# Nanobody substitutions against an ArsR family regulator

The target is an ArsR family transcriptional regulator from Nitrososphaerota, possibly a single domain of it.

Target sequence: MTYRVRISVGGLEIELEGDREFIEEKFSDLSWLDKVLEKIKAHESIKQVELIGEKMSFTEYVDEIEPETHPQRFLTIAYYLHKHEGKDVTYDDVKEYYQRVRWPMPKNLSDVMSDLIKDGYMEEAGRREGKKTFRILRKGIKYVESKFRGEER

Starting nanobody, numbered sequentially along the chain: QVQLQESGGGLVQAGGSLRLSCAVSGSTASIYENGWYRQAPGKQREFVASIDDDGDTKYRDSVKGRFTISRDNAKNTVYLQMNSLKPEDTAVYYCNALEEDIGRRIYFRPYWGQGTQVTVSS

Folding the sequences together gives this model.
């Protein structure tokens, strides 16, 4: 006999599946649940949304991360594609995502990307359908996840 | 999906020792906790020991000091060292993996092995 127990805490939903004996054991000592909640609180809000498990739309990422500069916006796009689609970014992807959220385009996309590569956030990766691709590096991933607050680490 | 296979059960005299192993395979990256449970004939299944992804352990009071749970992450194997065995430890021992599946909710799903018999003679 399988049961499902759902718990709502601060807008977060957690569901435990199991038979009666397993459910009773898990609820006899809630330390496991306290650890789950503590781990969620230790991360930035973008990690909390990912733990809730909805695939965020790009617009929702932008609302959460609030990138302000072109380098930050490029990194947010690259992070989104890397995280949720397993893809490197093209300049066409940048144009598409800028248009989705109505960001004004930079005058020169390659200048922005070149600076990101020079600073170690991005690298040229290869080609997809004949177009150059660029990959976000670990330094760039951490920068996005901190909401561009690298000094607060 | 997660698959579990226990080994190491058998017959042992009271005061003896056994070591149970649980090989964990499949999609193991999301395992939050591993555990051991046991069921004697005519009784409900009961918790024995657990180890979480931080390495923190818990034990049923009646086995504290006699049983030790451990995990080798490189081999994806969970162990239960059982010392000073008593006839009341006679049961089928099941290993367990609790999967954390992060979607719109955080889902915790248990997976169970087939069990291994431990018999402690007096």
């Amino acid at each position: 006999m399988t049961y499902r127990v759902r718990i709502s805490v601060g807008g977060l939903e957690i569901e435990l599946e199991g038979d009666r004996e397993f459910i009773e054991e898990k609820f006899s000592d809630l330390s496991w649940l306290d650890k789950v909640l503590e781990k969620i609180k230790a991360h930035e809000s973008i990690k909390q949304v990912e733990l809730i498990g909805e695939k965020m739309s790009f617009t929702e990422y932008v609302d959460e991360i609030e990138p302000e500069t072109h380098p930050q916006r490029f990194l947010t796009i690259a992070y989104y594609l890397h995280k949720h689609e397993g893809k490197d970014v093209t300049y066409d992807d940048v144009k598409e995502y800028y248009q989705r959220v109505r960001w004004p385009m930079p005058k020169n996309l390659s200048d922005v990307m070149s600076d990101l590569i020079k600073d170690g956030y991005m690298e040229e990766a290869g080609r997809r359908e004949g177009k150059k691709t660029f990959r976000i590096l670990r330094k760039g991933i951490k920068y996005v996840e901190s909401k561009f607050r690298g000094e607060e680490r | 999906q997660v698959q579990l296979q226990e080994s190491g059960g058998g017959l042992v005299q009271a005061g003896g020792s056994l070591r149970l192993s649980c090989a964990v395979s499949g999609s193991t990256a999301s395992i939050y906790e591993n555990g051991w449970y046991r069921q004697a004939p005519g009784k409900q299944r009961e918790f024995v020991a657990s180890i979480d992804d931080d390495g923190d352990t818990k034990y049923r009071d009646s086995v504290k000091g006699r049983f030790t749970i451990s995990r080798d992450n490189a081999k994806n194997t969970v162990y239960l060292q059982m010392n000073s065995l008593k006839p009341e430890d006679t049961a089928v021992y099941y290993c367990n993996a609790l999967e954390e599946d992060i979607g719109r909710r955080i889902y915790f799903r248990p997976y169970w092995g087939q069990g291994t018999q431990v018999t402690v003679s007096s």

All structures and binding outcomes here are a model's predictions, not measurements.

## Step 1: D53S + D101R + I106V

Scored D53S + D101R + I106V. Predicted verdict: neutral. In the binder's CDR2, S53 gives up a salt bridge to target K39, as does neighboring D54. In CDR3, V106 keeps its backbone hydrogen bonds to target strand residues E13 and E15 but loses isoleucine's packing against target L12, I14 and I40. Position 101 makes no lasting contact either way. The contacts do not explain why these losses are tolerated. The starting design stays.

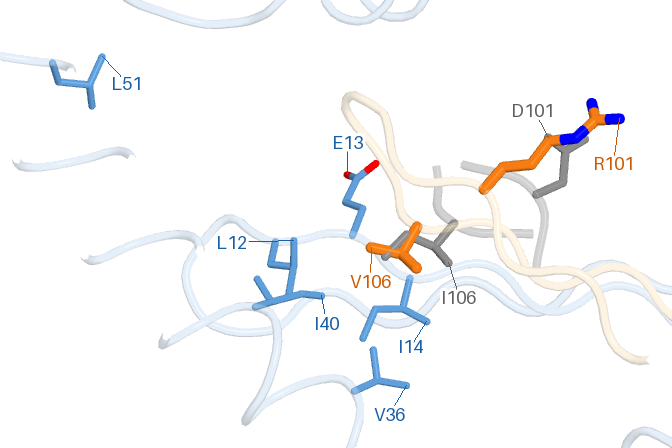
I106V and D101R, with target L12, E13, I14 and I40; old side chains are gray, new ones orange and target residues blue. Only one of the repeated predictions is pictured each time, with dashes for its possible hydrogen bonds; the discussion ignores those that don't recur across predictions.

## Step 2: D54G + P110K

Predicted affinity for the D54G + P110K variant goes down, and the model cannot place it reliably. In the starting design, D54 pairs with target K35 and K39, while CDR3's P110 rests against target E17 and F22. Glycine removes a complementary charge and lysine brings one beside an aromatic ring. Either could be responsible, and neither is kept.

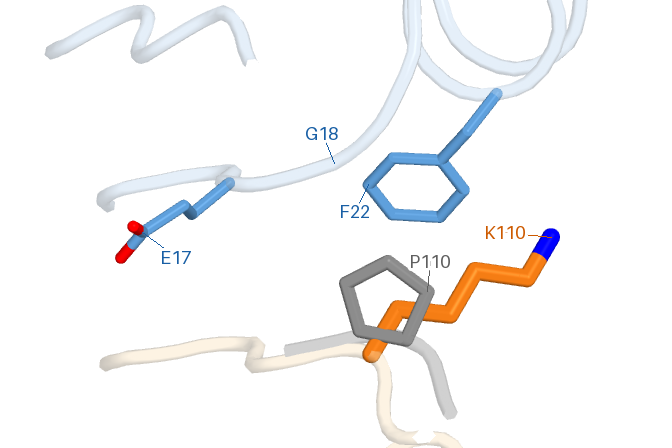
P110K, with target E17, G18 and F22.

## Step 3: K58N + F108P

Against the best design so far, K58N + F108P is predicted to bind worse, with no dependable pose. CDR2's K58 had a salt bridge to target D29 and a hydrogen bond to target S31. CDR3's F108 lay against target I14, L16, W32 and V36, its backbone bonded to target E15 and E17. Proline lacks a backbone NH and plausibly disrupts this strand pairing, though the lost lysine charge may also matter.

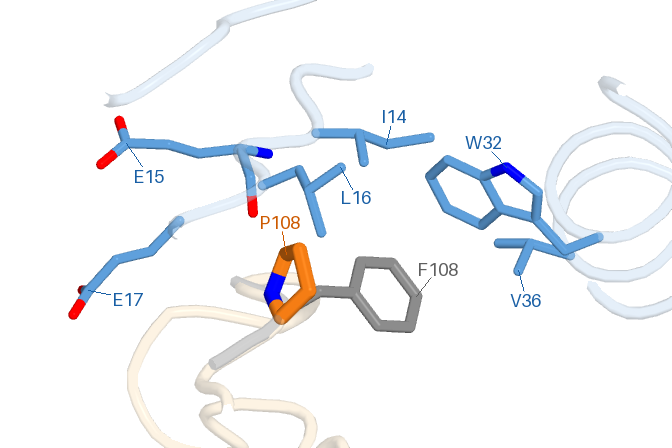
F108P laid onto the earlier pose, with target I14, E15, L16, E17, W32 and V36.

## Step 4: G103D + F108L

When G103D + F108L is modeled, the complex is destabilized and its arrangement becomes uncertain. Leucine offers the target's hydrophobic patch less surface than phenylalanine. G103 had no persistent contact, but aspartate would restrict the CDR3 backbone and add negative charge near an acidic target. This pair cannot separate those effects.

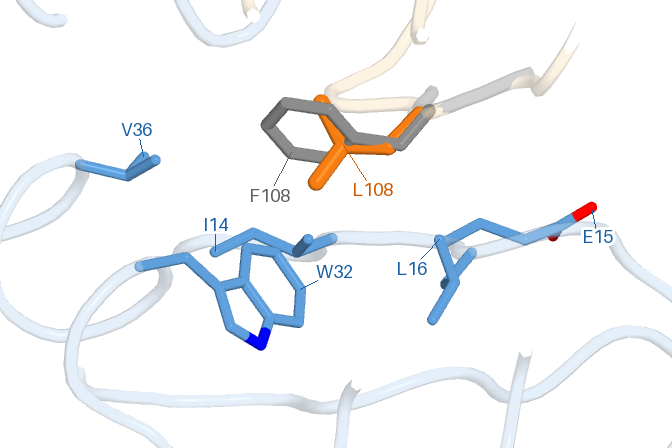
F108L laid onto the earlier pose, with target I14, L16, W32 and V36.

## Step 5: D53N + F108G

Scored D53N + F108G. Predicted verdict: loss, with no trustworthy pose. Asparagine removes the charge that paired with target K39, and glycine removes the entire side chain that covered target I14, L16, W32 and V36. Since step 1 tolerates an uncharged residue at 53, the uncovered patch is the likelier cause.

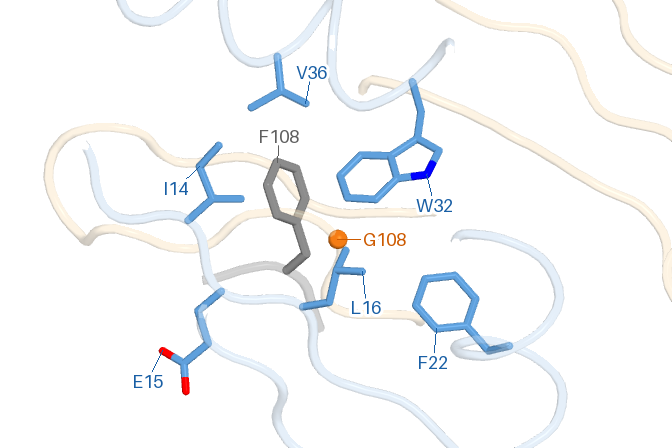
F108G, with target I14, L16, F22, W32 and V36.

## Step 6: I102L + F108Q

Predicted affinity for the I102L + F108Q variant falls, and its placement is unresolved. CDR3's I102 only grazed target I52, so leucine there looks a mild change. Glutamine at 108 would put a polar amide on a hydrophobic surface, which seems more costly. The starting design still stands.

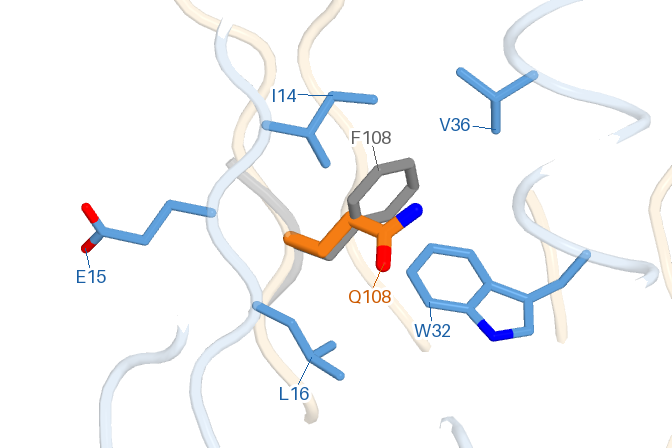
F108Q laid onto the earlier pose, with target I14, L16, W32 and V36.

## Step 7: E100M + F108L

Compared with the best design so far, E100M + F108L is predicted to bind better. CDR3's E100 had no stable contact, whereas M100 packs against target V36. L108 keeps the backbone bonds to target E15 and E17 and the packing with L16 and W32, but leaves I14 and V36. The pose shifts, and binder Y32 gains packing against target K39.

Methionine may cover surface that the smaller leucine vacates. F108L also appears in step 4, so its partner substitution evidently matters. Both substitutions are carried forward.

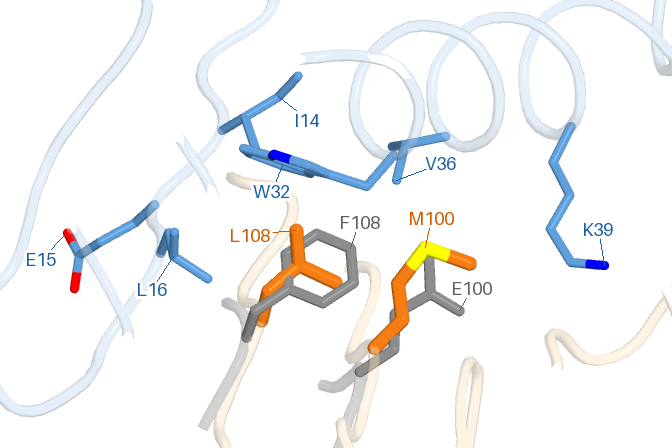
F108L and E100M, with target I14, L16, W32, V36 and K39.

## Step 8: Y32F + L108F

When Y32F + L108F is modeled, the complex is about as stable as before. In CDR1, losing the tyrosine hydroxyl removes hydrogen bonds to the backbone of target W32 and V36, while the ring now packs against target K35 as well as V36 and K39. F108 regains target I14 and V36, and binder R105 moves off target R6. With M100 present, either leucine or phenylalanine seems acceptable at 108. The step 7 design stays.

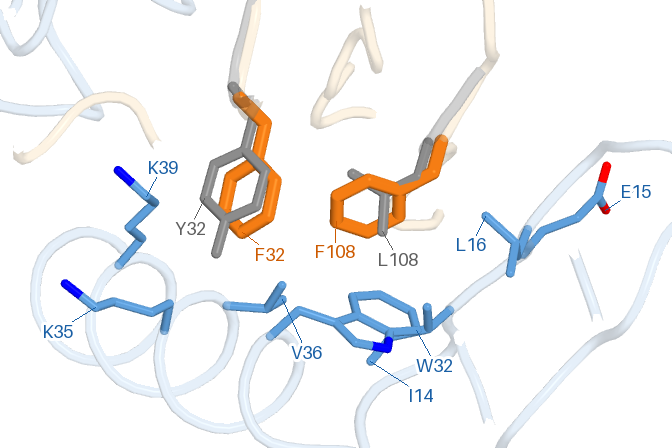
L108F and Y32F, the old binder laid onto the new pose, with target I14, L16, W32, K35, V36 and K39.

## Step 9: D52S + Y107K + P110R

Scored D52S + Y107K + P110R. Predicted verdict: loss. CDR2's S52 drops the salt bridge to target K35, and CDR3's K107 only brushes target E15, where tyrosine had packed. R110 keeps contact with target F22 and gains a backbone bond to E17 and a salt bridge to E25, but approaches the like-charged target K26.

The pose shifts. Binder I102, R109 and W112 make new contacts with target H43, E17 and D19, respectively. However, framework Y37 and W112 come off target F22, and F47 off target E25. The polar gains apparently fail to repay the lost packing and K35 pairing.

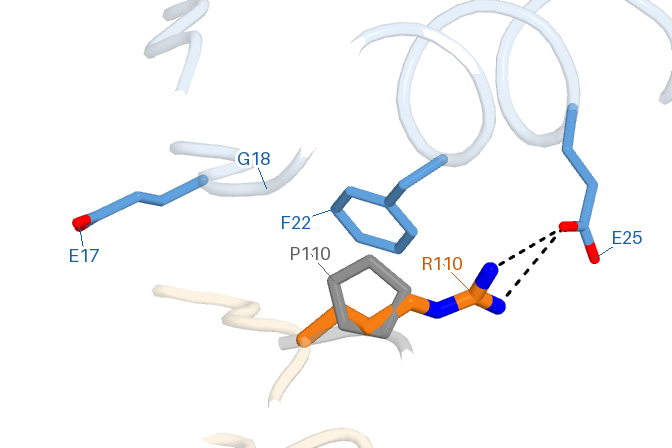
P110R, with target E17, G18, F22 and E25.

## Step 10: Y32W + D53V + D56I

Predicted affinity for the Y32W + D53V + D56I variant stays about the same. The binder's new tryptophan packs against target K35, V36 and K39 without tyrosine's hydrogen bonds. In CDR2, V53 and I56 trade salt bridges to target K39 and K35 for glancing contact, and R105 leaves target R6. D52 and D54 remain, so CDR2 may have acidic residues to spare, or the larger ring may compensate. Nothing is carried forward.

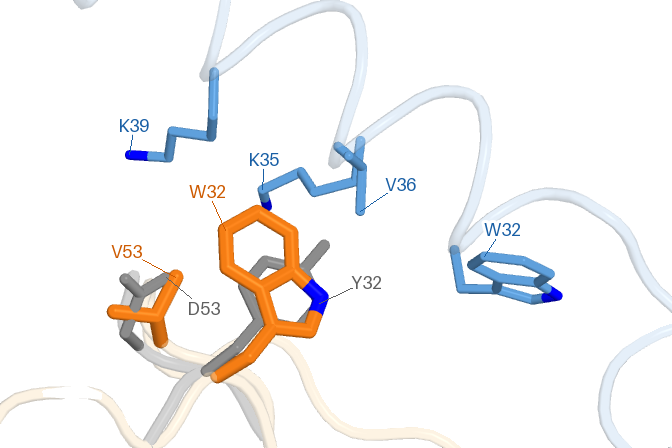
Y32W and D53V, with target W32, K35, V36 and K39.

## Step 11: L98F + L108V

Set against the best design so far, L98F + L108V is predicted to bind far worse, and no convincing pose emerges. CDR3's L98 had packed against target F22, and L108 against target L16 and W32. Phenylalanine may crowd the first site, while the shorter valine may fall short of the second.

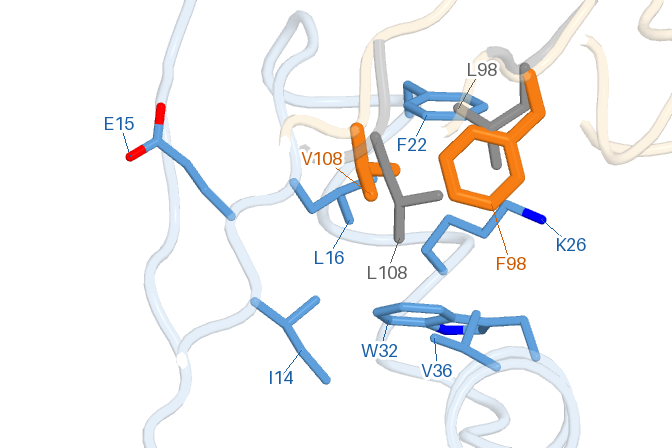
L108V and L98F laid onto the earlier pose, with target L16, F22, K26 and W32.

## Step 12: D52K + M100T + Y107K

When D52K + M100T + Y107K is modeled, the complex is strongly destabilized and has no well-defined geometry. K52 puts a positive charge where aspartate paired with target K35. Threonine shortens the side chain that reached target V36, and K107 removes the ring from target E15. Charge repulsion is a plausible cause, but cannot be separated from the lost packing.

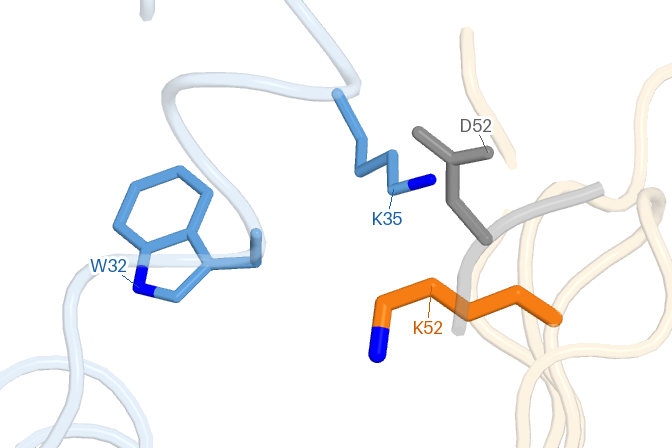
D52K, with target W32 and K35.

## Step 13: D56Y + M100A + P110L

Scored D56Y + M100A + P110L. Predicted verdict: a large loss, without a reliable pose. Tyrosine removes a salt bridge to target K35, alanine is probably too short for target V36, and leucine adds bulk where proline met target E17, G18 and F22. Step 10 tolerates losing D56, which casts more suspicion on the CDR3 changes. The step 7 design stays.

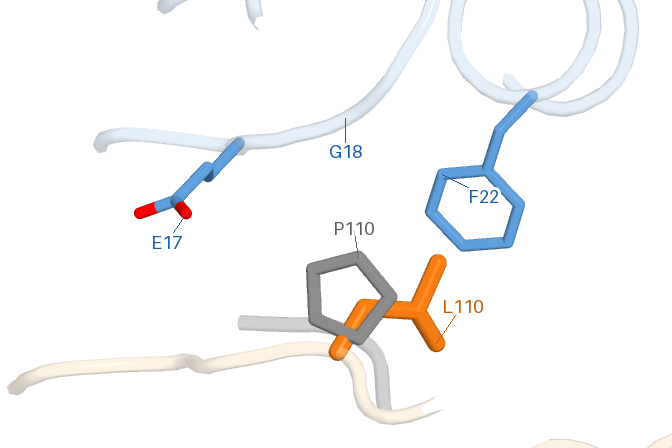
P110L laid onto the earlier pose, with target E17, G18 and F22.

## Step 14: E99P + R109K + P110V

Predicted affinity for the E99P + R109K + P110V variant goes up. V110 retains packing against target F22 and, having the NH that proline lacks, forms a backbone hydrogen bond to target E17. K109 lies against E17 as arginine did. Position 99 still has no lasting contact, though proline may stiffen CDR3.

Nearby, binder L98 takes over from L108 on target L16, and Y107 gains a hydrogen bond to target E17. R105 leaves target R6 and switches its salt bridge from target E13 to E15. Longer strand pairing may help, but R110 made the same backbone bond in step 9, so the bond alone is no guarantee. All three substitutions are carried forward.

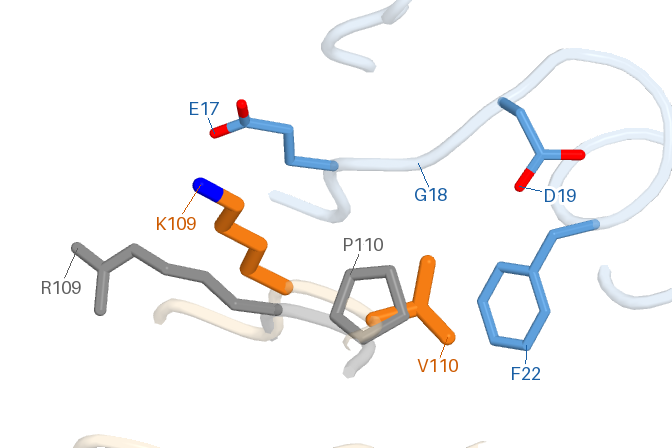
P110V and R109K, with target E17, G18, D19 and F22.

## Step 15: Y32G + L98F + K109I

Relative to the best design so far, Y32G + L98F + K109I is predicted to bind much worse. G32 loses the packing against target K35, V36 and K39 and the hydrogen bond to the backbone of target W32. F98 keeps target L16 and F22 and adds K26. I109 still touches target E17 but cannot complement its charge, and R105 stops packing against target E13. The missing ring at 32 is the most visible cause, although L98F also features in the large loss of step 11.

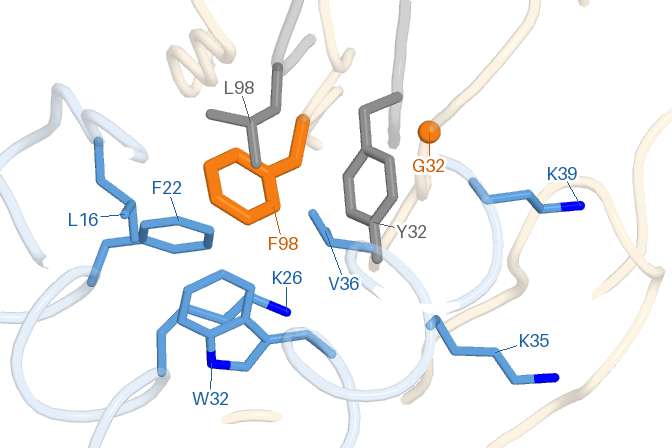
L98F and Y32G, with target L16, F22, K26, K35, V36 and K39.

## Step 16: D56Q + K109V + V110Y

When D56Q + K109V + V110Y is modeled, the complex is severely destabilized and the binder's position is unclear. Q56 cannot form the salt bridge to target K35, and V109 removes the positive charge beside target E17. Tyrosine may be too bulky for valine's place against target F22. The step 14 design stays.

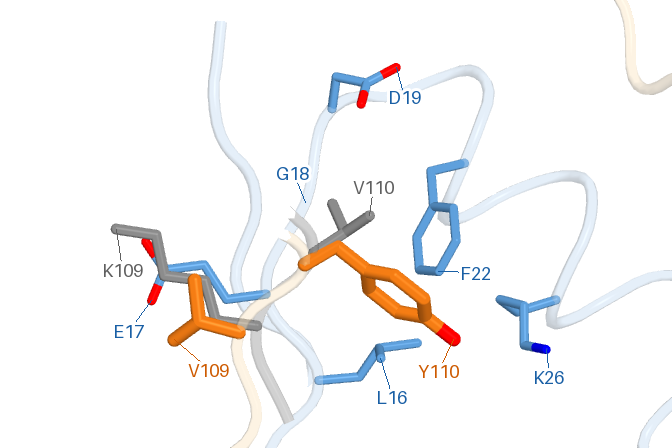
V110Y and K109V laid onto the earlier pose, with target E17, G18, D19 and F22.

## Step 17: Y32F + D53S

Scored Y32F + D53S. Predicted verdict: gain. F32 exchanges the hydrogen bond to target W32 for packing against it, and keeps target K35, V36 and K39. S53 replaces the salt bridge to target K39 with a hydrogen bond, while binder D54 comes near the like-charged target E38. Better hydrophobic fit may account for the gain. Each substitution appeared earlier in a neutral variant, so the benefit probably depends on context. Both are carried forward.

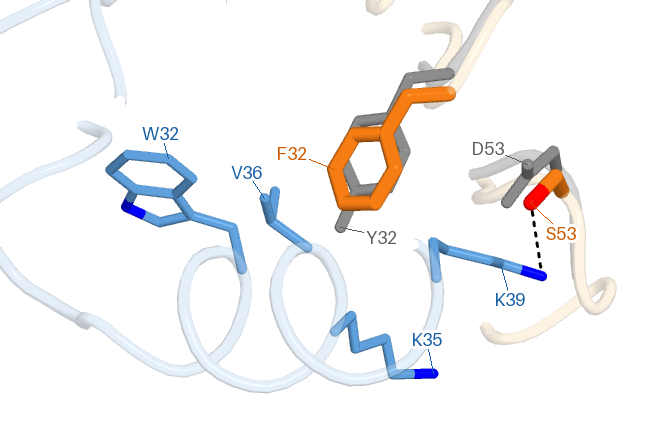
Y32F and D53S, with target W32, K35, V36 and K39.

## Step 18: D101R + I106V + Y107R

Predicted affinity for the D101R + I106V + Y107R variant rises. R107 gives up tyrosine's contacts with target E15 and E17 for a salt bridge to target loop residue E66. V106 preserves both the strand pairing and the packing against target I14 and I40, while R101 has no persistent partner. Binder I102 now packs against target I40, and backbone hydrogen bonds link G103 to target R149 and R104 to target E66.

CDR3 thus reaches additional target surface. D101R and I106V were part of the neutral step 1 variant, which hints at a role for R107, but the background has also changed. All three are kept.

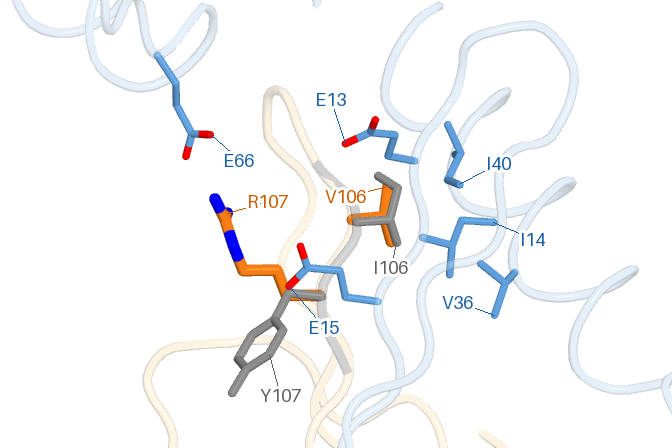
I106V and Y107R, the old binder laid onto the new pose, with target E13, I14, E15, I40 and E66.

## What the predictions favor

The step 18 design is the best overall, with a confidently modeled interface and far better predicted binding than the start.

Final sequence: QVQLQESGGGLVQAGGSLRLSCAVSGSTASIFENGWYRQAPGKQREFVASIDSDGDTKYRDSVKGRFTISRDNAKNTVYLQMNSLKPEDTAVYYCNALPMRIGRRVRLKVYWGQGTQVTVSS

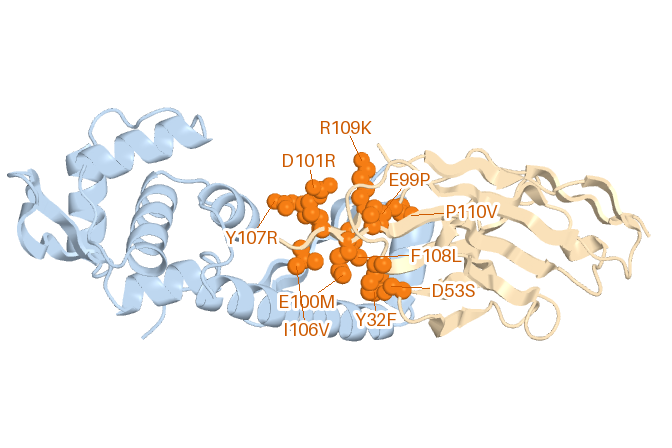
The whole final complex, with the target pale blue, the binder pale orange and side chains that differ from the start as orange spheres.

The predictions favor a CDR3 that pairs with the target's E13–E17 strand through the backbone of binder positions 106, 108 and 110. Their side chains are hydrophobic: valine or isoleucine at 106, leucine or phenylalanine at 108, and a compact valine at 110. Between and beside them, basic R105, R107 and K109 meet target E13, E15, E66 and E17, with R104 reaching target E68.

On the target's helices, the favored binder has an aromatic ring at 32 and methionine at 100 against target V36 and K39. Binder L98 and framework Y37 and W112 cover target F22. Acidic D52 and D54 complement the K35 and K39 patch of the target, while 53 and 56 appear more forgiving. Binder E33 pairs with target K26, and K58 with target E25 and D29.

Since substitutions always come in groups, the warnings are inferences. The predictions argue against proline, glycine, valine or glutamine at 108, glycine at 32, short side chains at 100, phenylalanine at 98, long or bulky residues at 110, and removing the negative charge at 52 or 54.